Biochemist: How does a binder grip a site where a few greasy side chains lie among polar loops and exposed backbone? The target is the ricin B-like lectin of Clitocybe nebularis, and the binder is an 85-residue minibinder.

Target: MSITPGTYNITNVAYTNRLIDLTGSNPAENTLIIGHHLNKTPSGYGNQQWTLVQLPHTTIYTMQAVNPQSYVRVRDDNLVDGAALVGSQQPTPVSIESAGNSGQFRIKIPNLGLALTLPSDANSTPIVLGEVDETSTNQLWAFESVSAV

Starting binder: EEFDEEEFIDIARQAVKQFPDMDDKQQMQLFFAILKEIMSRKAEKRMKREIGGDDDDFDFDEEDLERFLRRLLRRFRREIREEAR

The predicted pose of the binder on its target:
């Protein structure tokens, strides 16, 4: 089951108070993407809201923060275990695939067995690529739709 | 179970528009992923039709898939050139 294109808050399944967050709402290239608690200010909300645009008829998407409008990208396009996820004007294609039984999704690099992984519950922990591990919940993400204004 | 080459080419066309700045390695990985998704859909349809049926291992030789992808990409490039008129 593929995720419907739209705008979402995206919460880690292992660390349920951590959202995918573009650090400090910073539009600069290579701004780290982190696990962060829900922001309480209007200027911070857009950096925790991600618009998914689907490559039609596939499970492949871009993910773009609502504000600033930076895409999720693997730093330097270095598609390896441990690589950092950053904001950029150039997106990395990701595959967003159901994890089976619970409406939870893994966000993967297509064809490479790597997934967006939050390695710690500490606030502001960088999100990195990790090898797909079917037993790990820290690479599972819950998508909560948000209304566009 | 025949592969829909038109579907691949249509998706590949959209992929180039949506990801215009990929290097060649990333682009090949993306096209390979698209090919595998289309083939997986065809295998899944076959399984539904064959109730309790054959062990349906989606088990393609990577070398064969790469050769097939190269053929599709030659067609894709040709069609893009013709459409630029």
């Amino acid at each position: 089951m593929s995720i419907t294109p739209g705008t979402y808050n995206i919460t880690n399944v292992a660390y349920t108070n951590r959202l995918i967050d573009l650090t400090g709402s910073n539009p600069a290239e290579n701004t780290l993407i982190i696990g962060h608690h829900l922001n309480k200010t209007p200027s911070g909300y857009g950096n925790q809201q991600w618009t998914l645009v689907q490559l039609p008829h596939t499970t492949i998407y871009t993910m773009q923060a609502v504000n600033p409008q930076s895409y999720v990208r693997v730093r330097d396009d270095n598609l390896v275990d441990g690589a950092a996820l950053v904001g950029s004007q150039q997106p990395t294609p990701v595959s967003i695939e159901s994890a089976g039984n619970s409406g939870q999704f893994r966000i993967k690099i297509p064809n490479l067995g790597l997934a967006l992984t939050l390695p710690s519950d500490a606030n502001s922990t960088p999100i990195v690529l990790g090898e797909v591990d079917e037993t790990s919940t820290n690479q599972l993400w819950a998508f909560e739709s948000v209304s566009a204004v | 179970e025949e592969f829909d080459e038109e579907e691949f080419i249509d998706i590949a066309r959209q992929a180039v528009k949506q990801f215009p700045d990929m290097d060649d390695k990333q682009q090949m990985q993306l096209f390979f992923a698209i090919l595998k998704e289309i083939m997986s859909r065809k295998a899944e349809k076959r399984m539904k039709r064959e109730i309790g049926g054959d062990d349906d291992d989606f088990d393609f030789d990577e070398e064969d898939l790469e050769r097939f992808l190269r053929r599709l990409l030659r067609r894709f490039r040709r069609e893009i050139r013709e459409e630029a008129r």

Structural biologist: It has to cover the nonpolar surface while giving buried polar groups a partner. Here the binder's first two helices and their connecting loop face the target's L55, I60, P93 and neighboring loops. All the structures and effects we discuss come from a prediction model, and real binding may differ.

Biochemist: With the starting design as the current lead, what does F to W at position 32 of the binder do?

Structural biologist: It scores about level, so the lead stays. Either ring, on helix 2, only grazes the target's N111, so the larger one probably has little to grip. The binder's K36 loses its hydrogen bond to N111 at no evident cost.

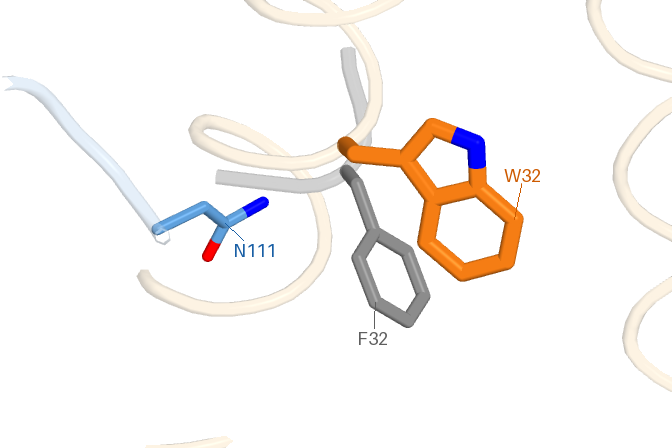
F to W at position 32 near N111, with the old side chain gray, the new one orange and target residues blue. Here and below, any dashes link polar atoms that lie close in one sampled model; a bond that most other predictions lack is treated as absent in the text.

Biochemist: And D to S at position 21, in the binder's loop?

Structural biologist: No real change is expected. Serine rests against the target's Q90 as aspartate does, suggesting the charge is dispensable. The binder's Q26 gains a hydrogen bond to the target's D77, but the lead is unchanged.

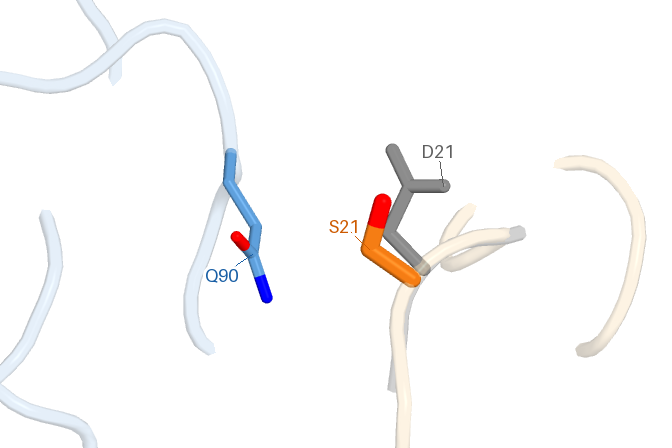
D to S at position 21 beside the target's Q90.

Biochemist: What about E to H at position 37, on helix 2?

Structural biologist: That is expected to hurt badly. Glutamate lies against the target's T58 and T59, hydrogen bonding to both the backbone and side chain of T59. Histidine keeps the T58 contact but bonds to the target's H57 backbone instead, while the binder's R41 loses its bond there. A ring apparently cannot replace the carboxylate's hold on T59.

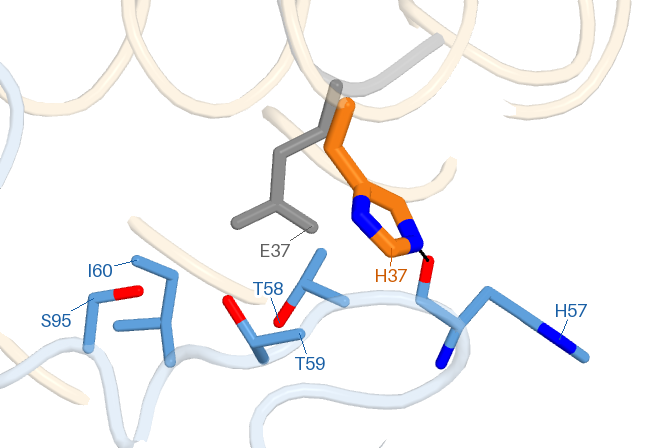
E to H at position 37 with the target's H57, T58 and T59.

Biochemist: How does I to M at position 34 fare?

Structural biologist: Far below the lead. Isoleucine on helix 2 sits against the target's L55, and with methionine the binder cannot be placed reliably. Both are hydrophobic, so shape may matter, with the longer, flexible chain fitting poorly.

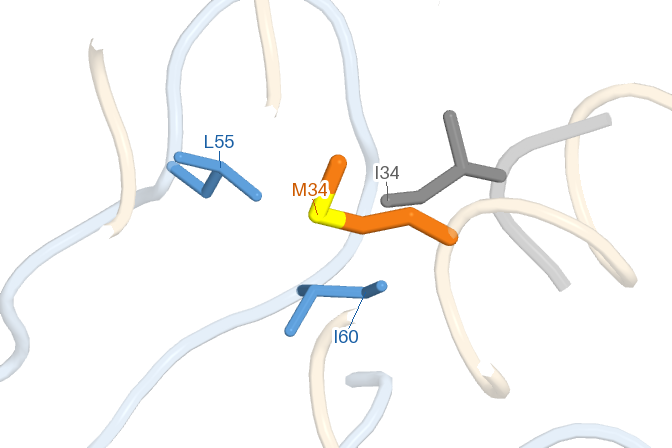
I to M at position 34 near the target's L55 and I60.

Biochemist: Take E to P at position 7, in helix 1.

Structural biologist: The substitution is computed to be neutral and is not kept. Neither residue makes lasting contact with the target, though the binder's I11 now also touches the target's H57. Proline often disrupts helices, but may be tolerated this near the start of one.

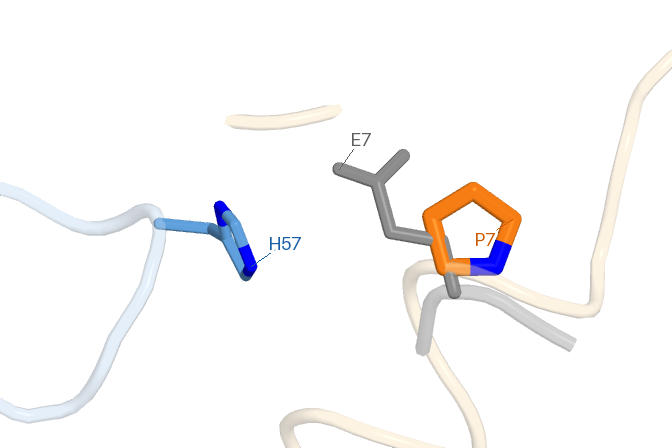
E to P at position 7 with the target's H57.

Biochemist: What happens with I to Y at position 11?

Structural biologist: It is expected to reduce affinity sharply. Isoleucine on helix 1 nestles against the target's L55 and T58, whereas the tyrosine variant has no dependable binding arrangement. The spot seems to suit a compact aliphatic group better than a long ring with a hydroxyl.

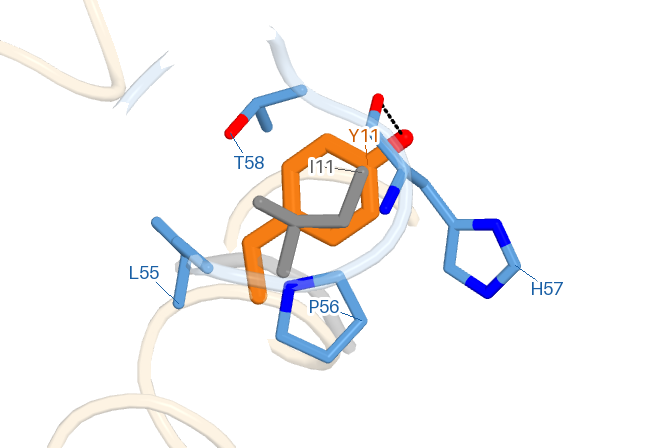
I to Y at position 11 beside the target's L55 to T58.

Biochemist: And D to Y at position 21?

Structural biologist: It scores below the lead. Tyrosine keeps the contact with the target's Q90 and adds P91, and the bond from binder Q26 to target D77 reappears, so the contacts don't explain the drop. Since serine is tolerated, bulk in this loop may carry a cost.

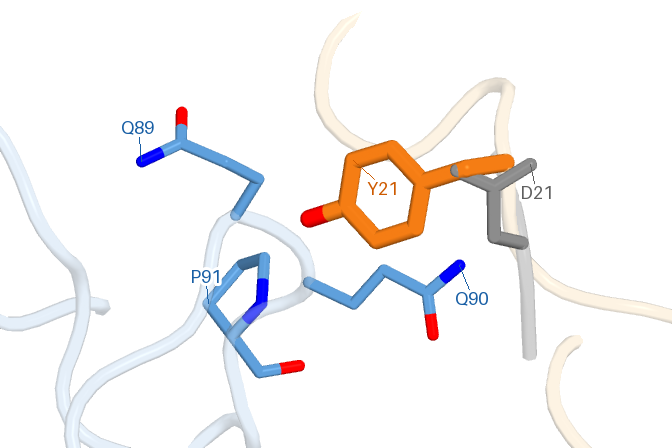
D to Y at position 21 with the target's Q89, Q90 and P91.

Biochemist: What does A to E at position 15 do?

Structural biologist: That is computed to be strongly unfavorable. Alanine's methyl group on helix 1 meets the target's L55, and with glutamate the model settles on no trustworthy complex. Glutamate would presumably push both extra bulk and a charge against the leucine.

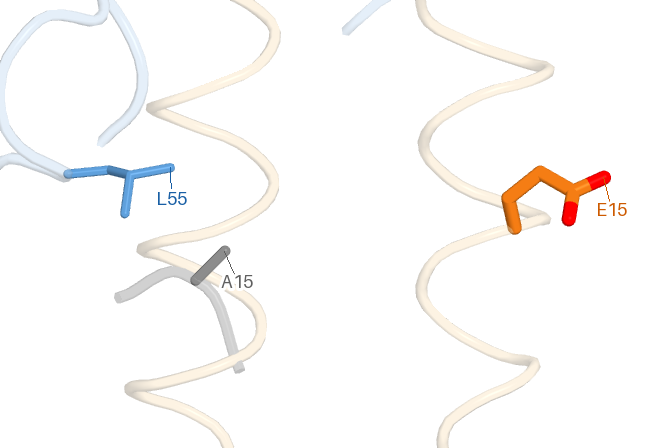
A to E at position 15 near the target's L55, with the variant overlaid on the earlier design's pose.

Biochemist: How about F to M at position 19, in the loop?

Structural biologist: The two score about alike, and phenylalanine stays. Its ring covers the target's I60, T62, P91 and P93, and methionine keeps all but I60, which the binder's E37 now touches. The binder's Q26 gains its bond to D77 and K36 loses its bond to N111. This patch seems to accept a sizable hydrophobic group without needing a ring.

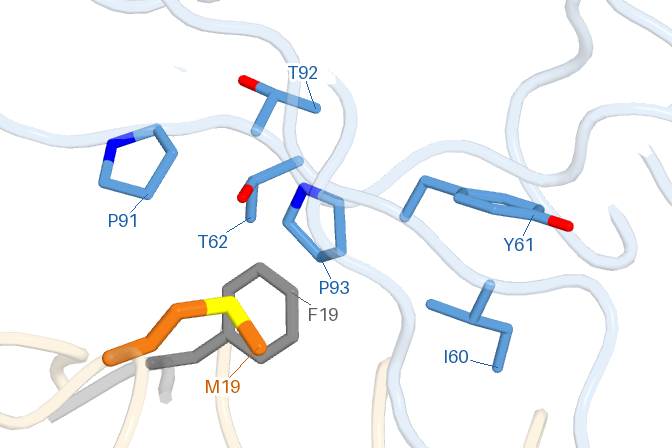
F to M at position 19 among the target's I60, T62, P91 and P93.

Biochemist: And R to M at position 41, on helix 2?

Structural biologist: It is expected to hurt. Arginine donates a hydrogen bond to the backbone of the target's H57, while methionine has no side-chain donor and only brushes that residue. Losing the bond is the likely cost, even though binder Q26 again reaches target D77.

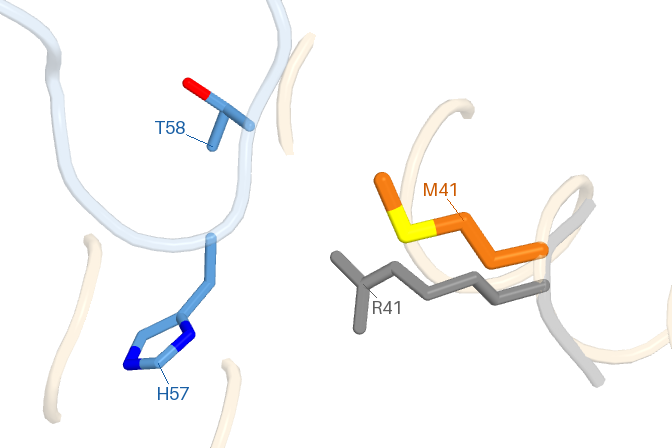
R to M at position 41 beside the target's H57 and T58.

Biochemist: What comes of A to V at position 15?

Structural biologist: Valine scores far below alanine. It still touches the target's L55, but the binder's I34 no longer does. I infer that even a small, uncharged increase in size wedges the surfaces apart, so charge need not be glutamate's only problem here.

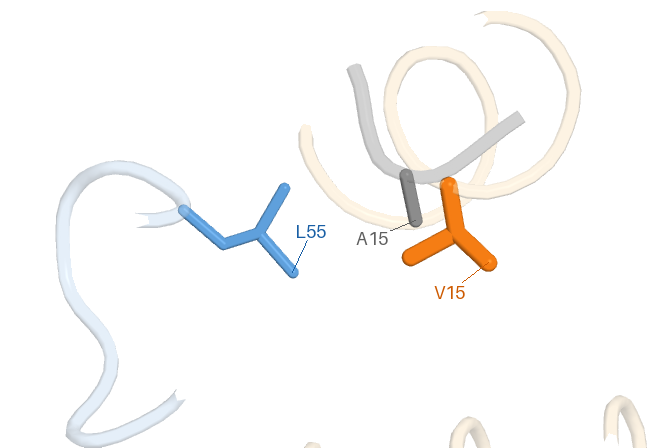
A to V at position 15 with the target's L55.

Biochemist: What about E to Y at position 37?

Structural biologist: A large reduction in affinity is expected. The model cannot position this variant with confidence, so there are no new contacts to read. As with histidine, a ring probably cannot reproduce glutamate's hydrogen bonding to the target's T59.

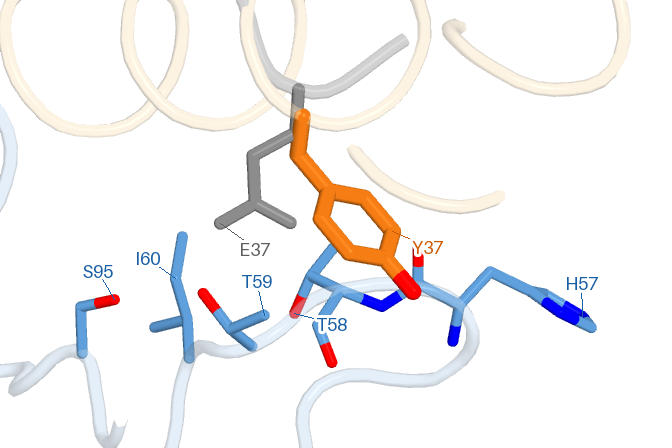
E to Y at position 37 near the target's H57 to I60, with the variant overlaid on the earlier design's pose.

Biochemist: How does the round with L to Y at position 30 go?

Structural biologist: It is computed to be very unfavorable. Leucine on helix 2 fits against the target's I60 and P93, and tyrosine leaves the binder's placement uncertain. That nonpolar spot may lack room for the ring or a partner for its hydroxyl.

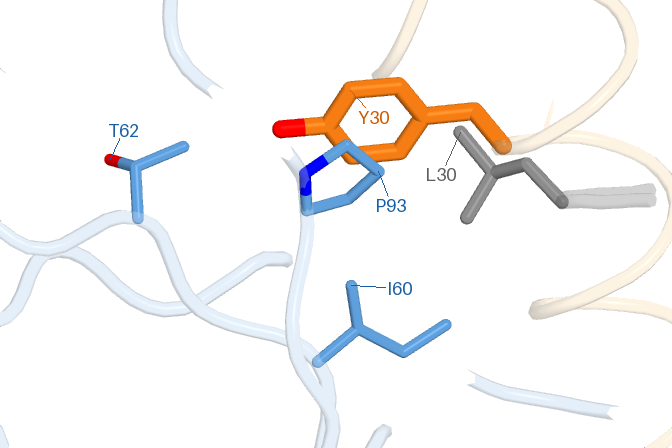
L to Y at position 30 with the target's I60, T62 and P93.

Biochemist: And I to N at position 11?

Structural biologist: This is expected to hurt greatly, and no reliable complex emerges. Asparagine is close to isoleucine in size, but would offer the target's L55 and T58 a polar amide. Taken with tyrosine, it suggests the position needs both modest size and nonpolar character.

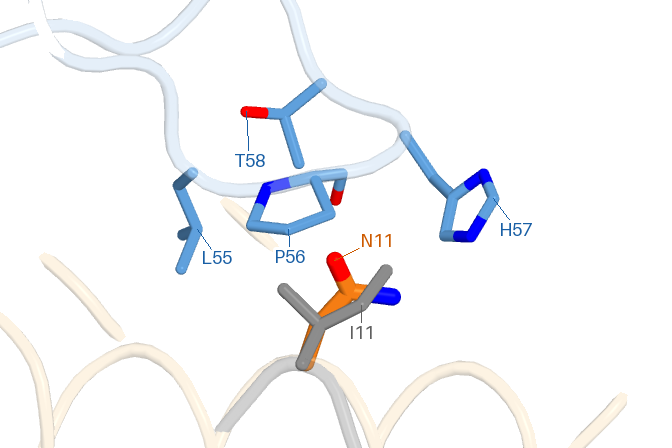
I to N at position 11 beside the target's L55 to T58.

Biochemist: What does A to G at position 33 do?

Structural biologist: It is expected to make little difference, so alanine remains. Its methyl on helix 2 touches the target's P110, whereas glycine only skims P110 and N111, and the binder's K36 loses its bond to N111. Those contacts appear to contribute little.

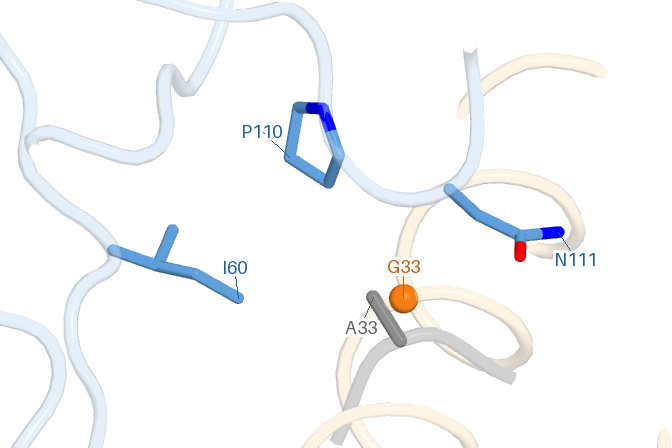
A to G at position 33 near the target's I60, P110 and N111.

Biochemist: And A to Y at position 15?

Structural biologist: It scores far below the lead, with no convincing placement on the target. Glutamate, valine and tyrosine differ in chemistry, but all are larger than alanine. The simplest inference is that there is very little room against the target's L55.

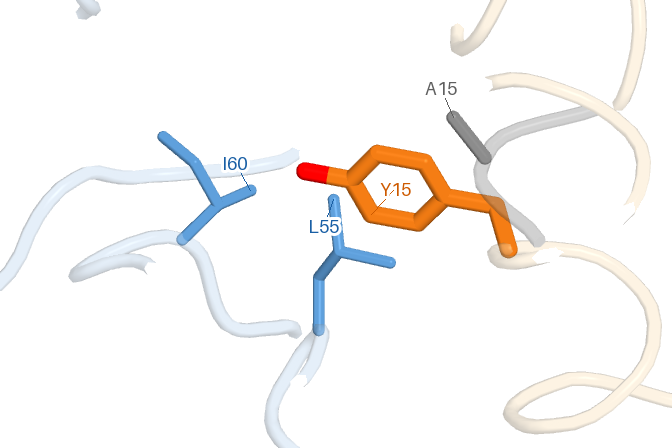
A to Y at position 15 with the target's L55 and I60.

Biochemist: What about Q to M at position 18, on helix 1?

Structural biologist: That is expected to enhance affinity, and it becomes the current lead. Glutamine hydrogen bonds to the backbone of the target's V53. Methionine gives that up and lies across the target's V53, Q54, L55 and T62, and the broader nonpolar contact probably outweighs the lost bond. Binder Q26 also bonds to target D77, but that occurs in level and lower-scoring variants too, so it is an unlikely explanation.

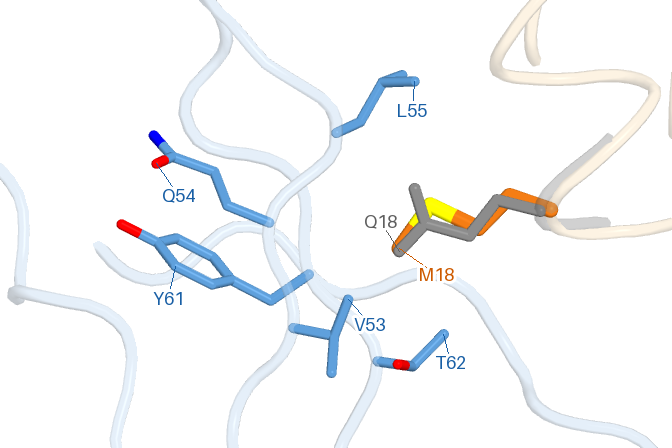
Q to M at position 18 with the target's V53, Q54, L55 and T62.

Biochemist: With M18 in place, what does I to A at position 34 do?

Structural biologist: It scores below the new lead and is dropped. Isoleucine presses against the target's L55, while alanine scarcely reaches L55, T58 or I60. The binder's I11 also loses the target's T58, and M18 loses T62. Alanine probably leaves a gap, so with methionine also disfavored, isoleucine's particular shape seems to count.

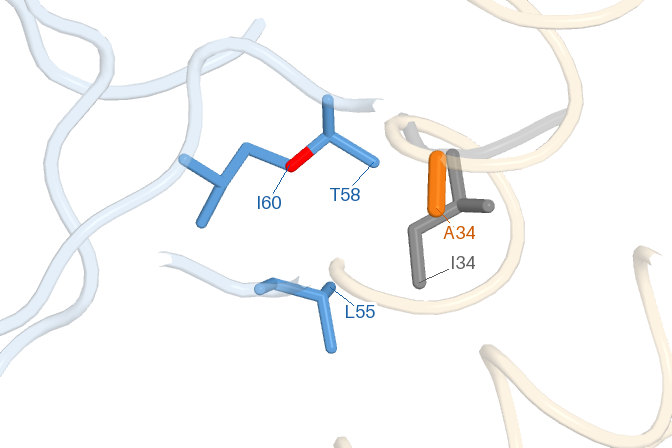
I to A at position 34 near the target's L55, T58 and I60.

Biochemist: And Q to L at position 29, on helix 2?

Structural biologist: It is expected to help, and joins M18 in the lead. Glutamine bonds to the target's N111 in the starting design, but has no steady partner in the M18 design. Leucine meets the target's L112, plausibly shielding nonpolar surface from water. The binder's F19 and F32 gain contact with the target's I60 and N111 respectively, while M18 slips from T62 and K36 fits less closely against N111.

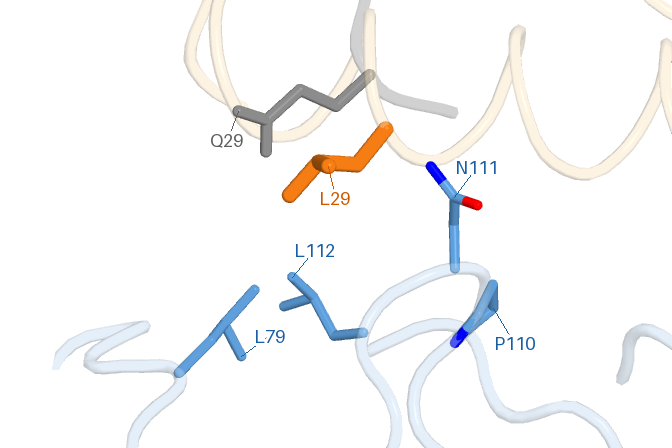
Q to L at position 29 with the target's L79, P110, N111 and L112.

Biochemist: Which design is best overall?

Structural biologist: The one carrying Q to M at position 18 and Q to L at position 29. It scores above the start, and its interface is predicted with confidence.

Final binder: EEFDEEEFIDIARQAVKMFPDMDDKQQMLLFFAILKEIMSRKAEKRMKREIGGDDDDFDFDEEDLERFLRRLLRRFRREIREEAR

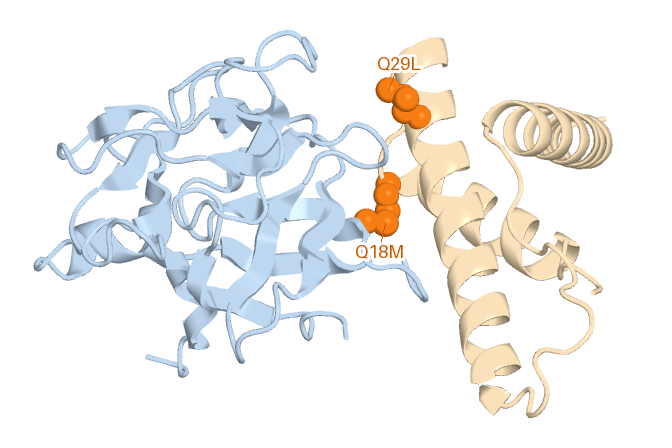
The whole final complex, with the target pale blue, the binder pale orange and side chains that differ from the start as orange spheres.

Biochemist: So what does this target want from a binder?

Structural biologist: The predictions favor a closely fitted nonpolar core around the target's L55 and I60: isoleucine at binder positions 11 and 34, alanine at 15 and leucine at 30. Position 19 takes phenylalanine or methionine. Beside that core they favor methionine at 18, along the target's V53 to L55, and leucine at 29, against its L112. The target's H57 to T59 loop calls for polar partners, with glutamate at binder position 37 and arginine at 41.

Binder positions 7, 32 and 33 tolerate the substitutions tried, and 21 accepts serine but not tyrosine. The predictions argue against enlarging position 15, putting tyrosine at 11 or 30, making 11 polar, lengthening or shrinking 34, placing a ring at 37, or removing the hydrogen bond donor at 41.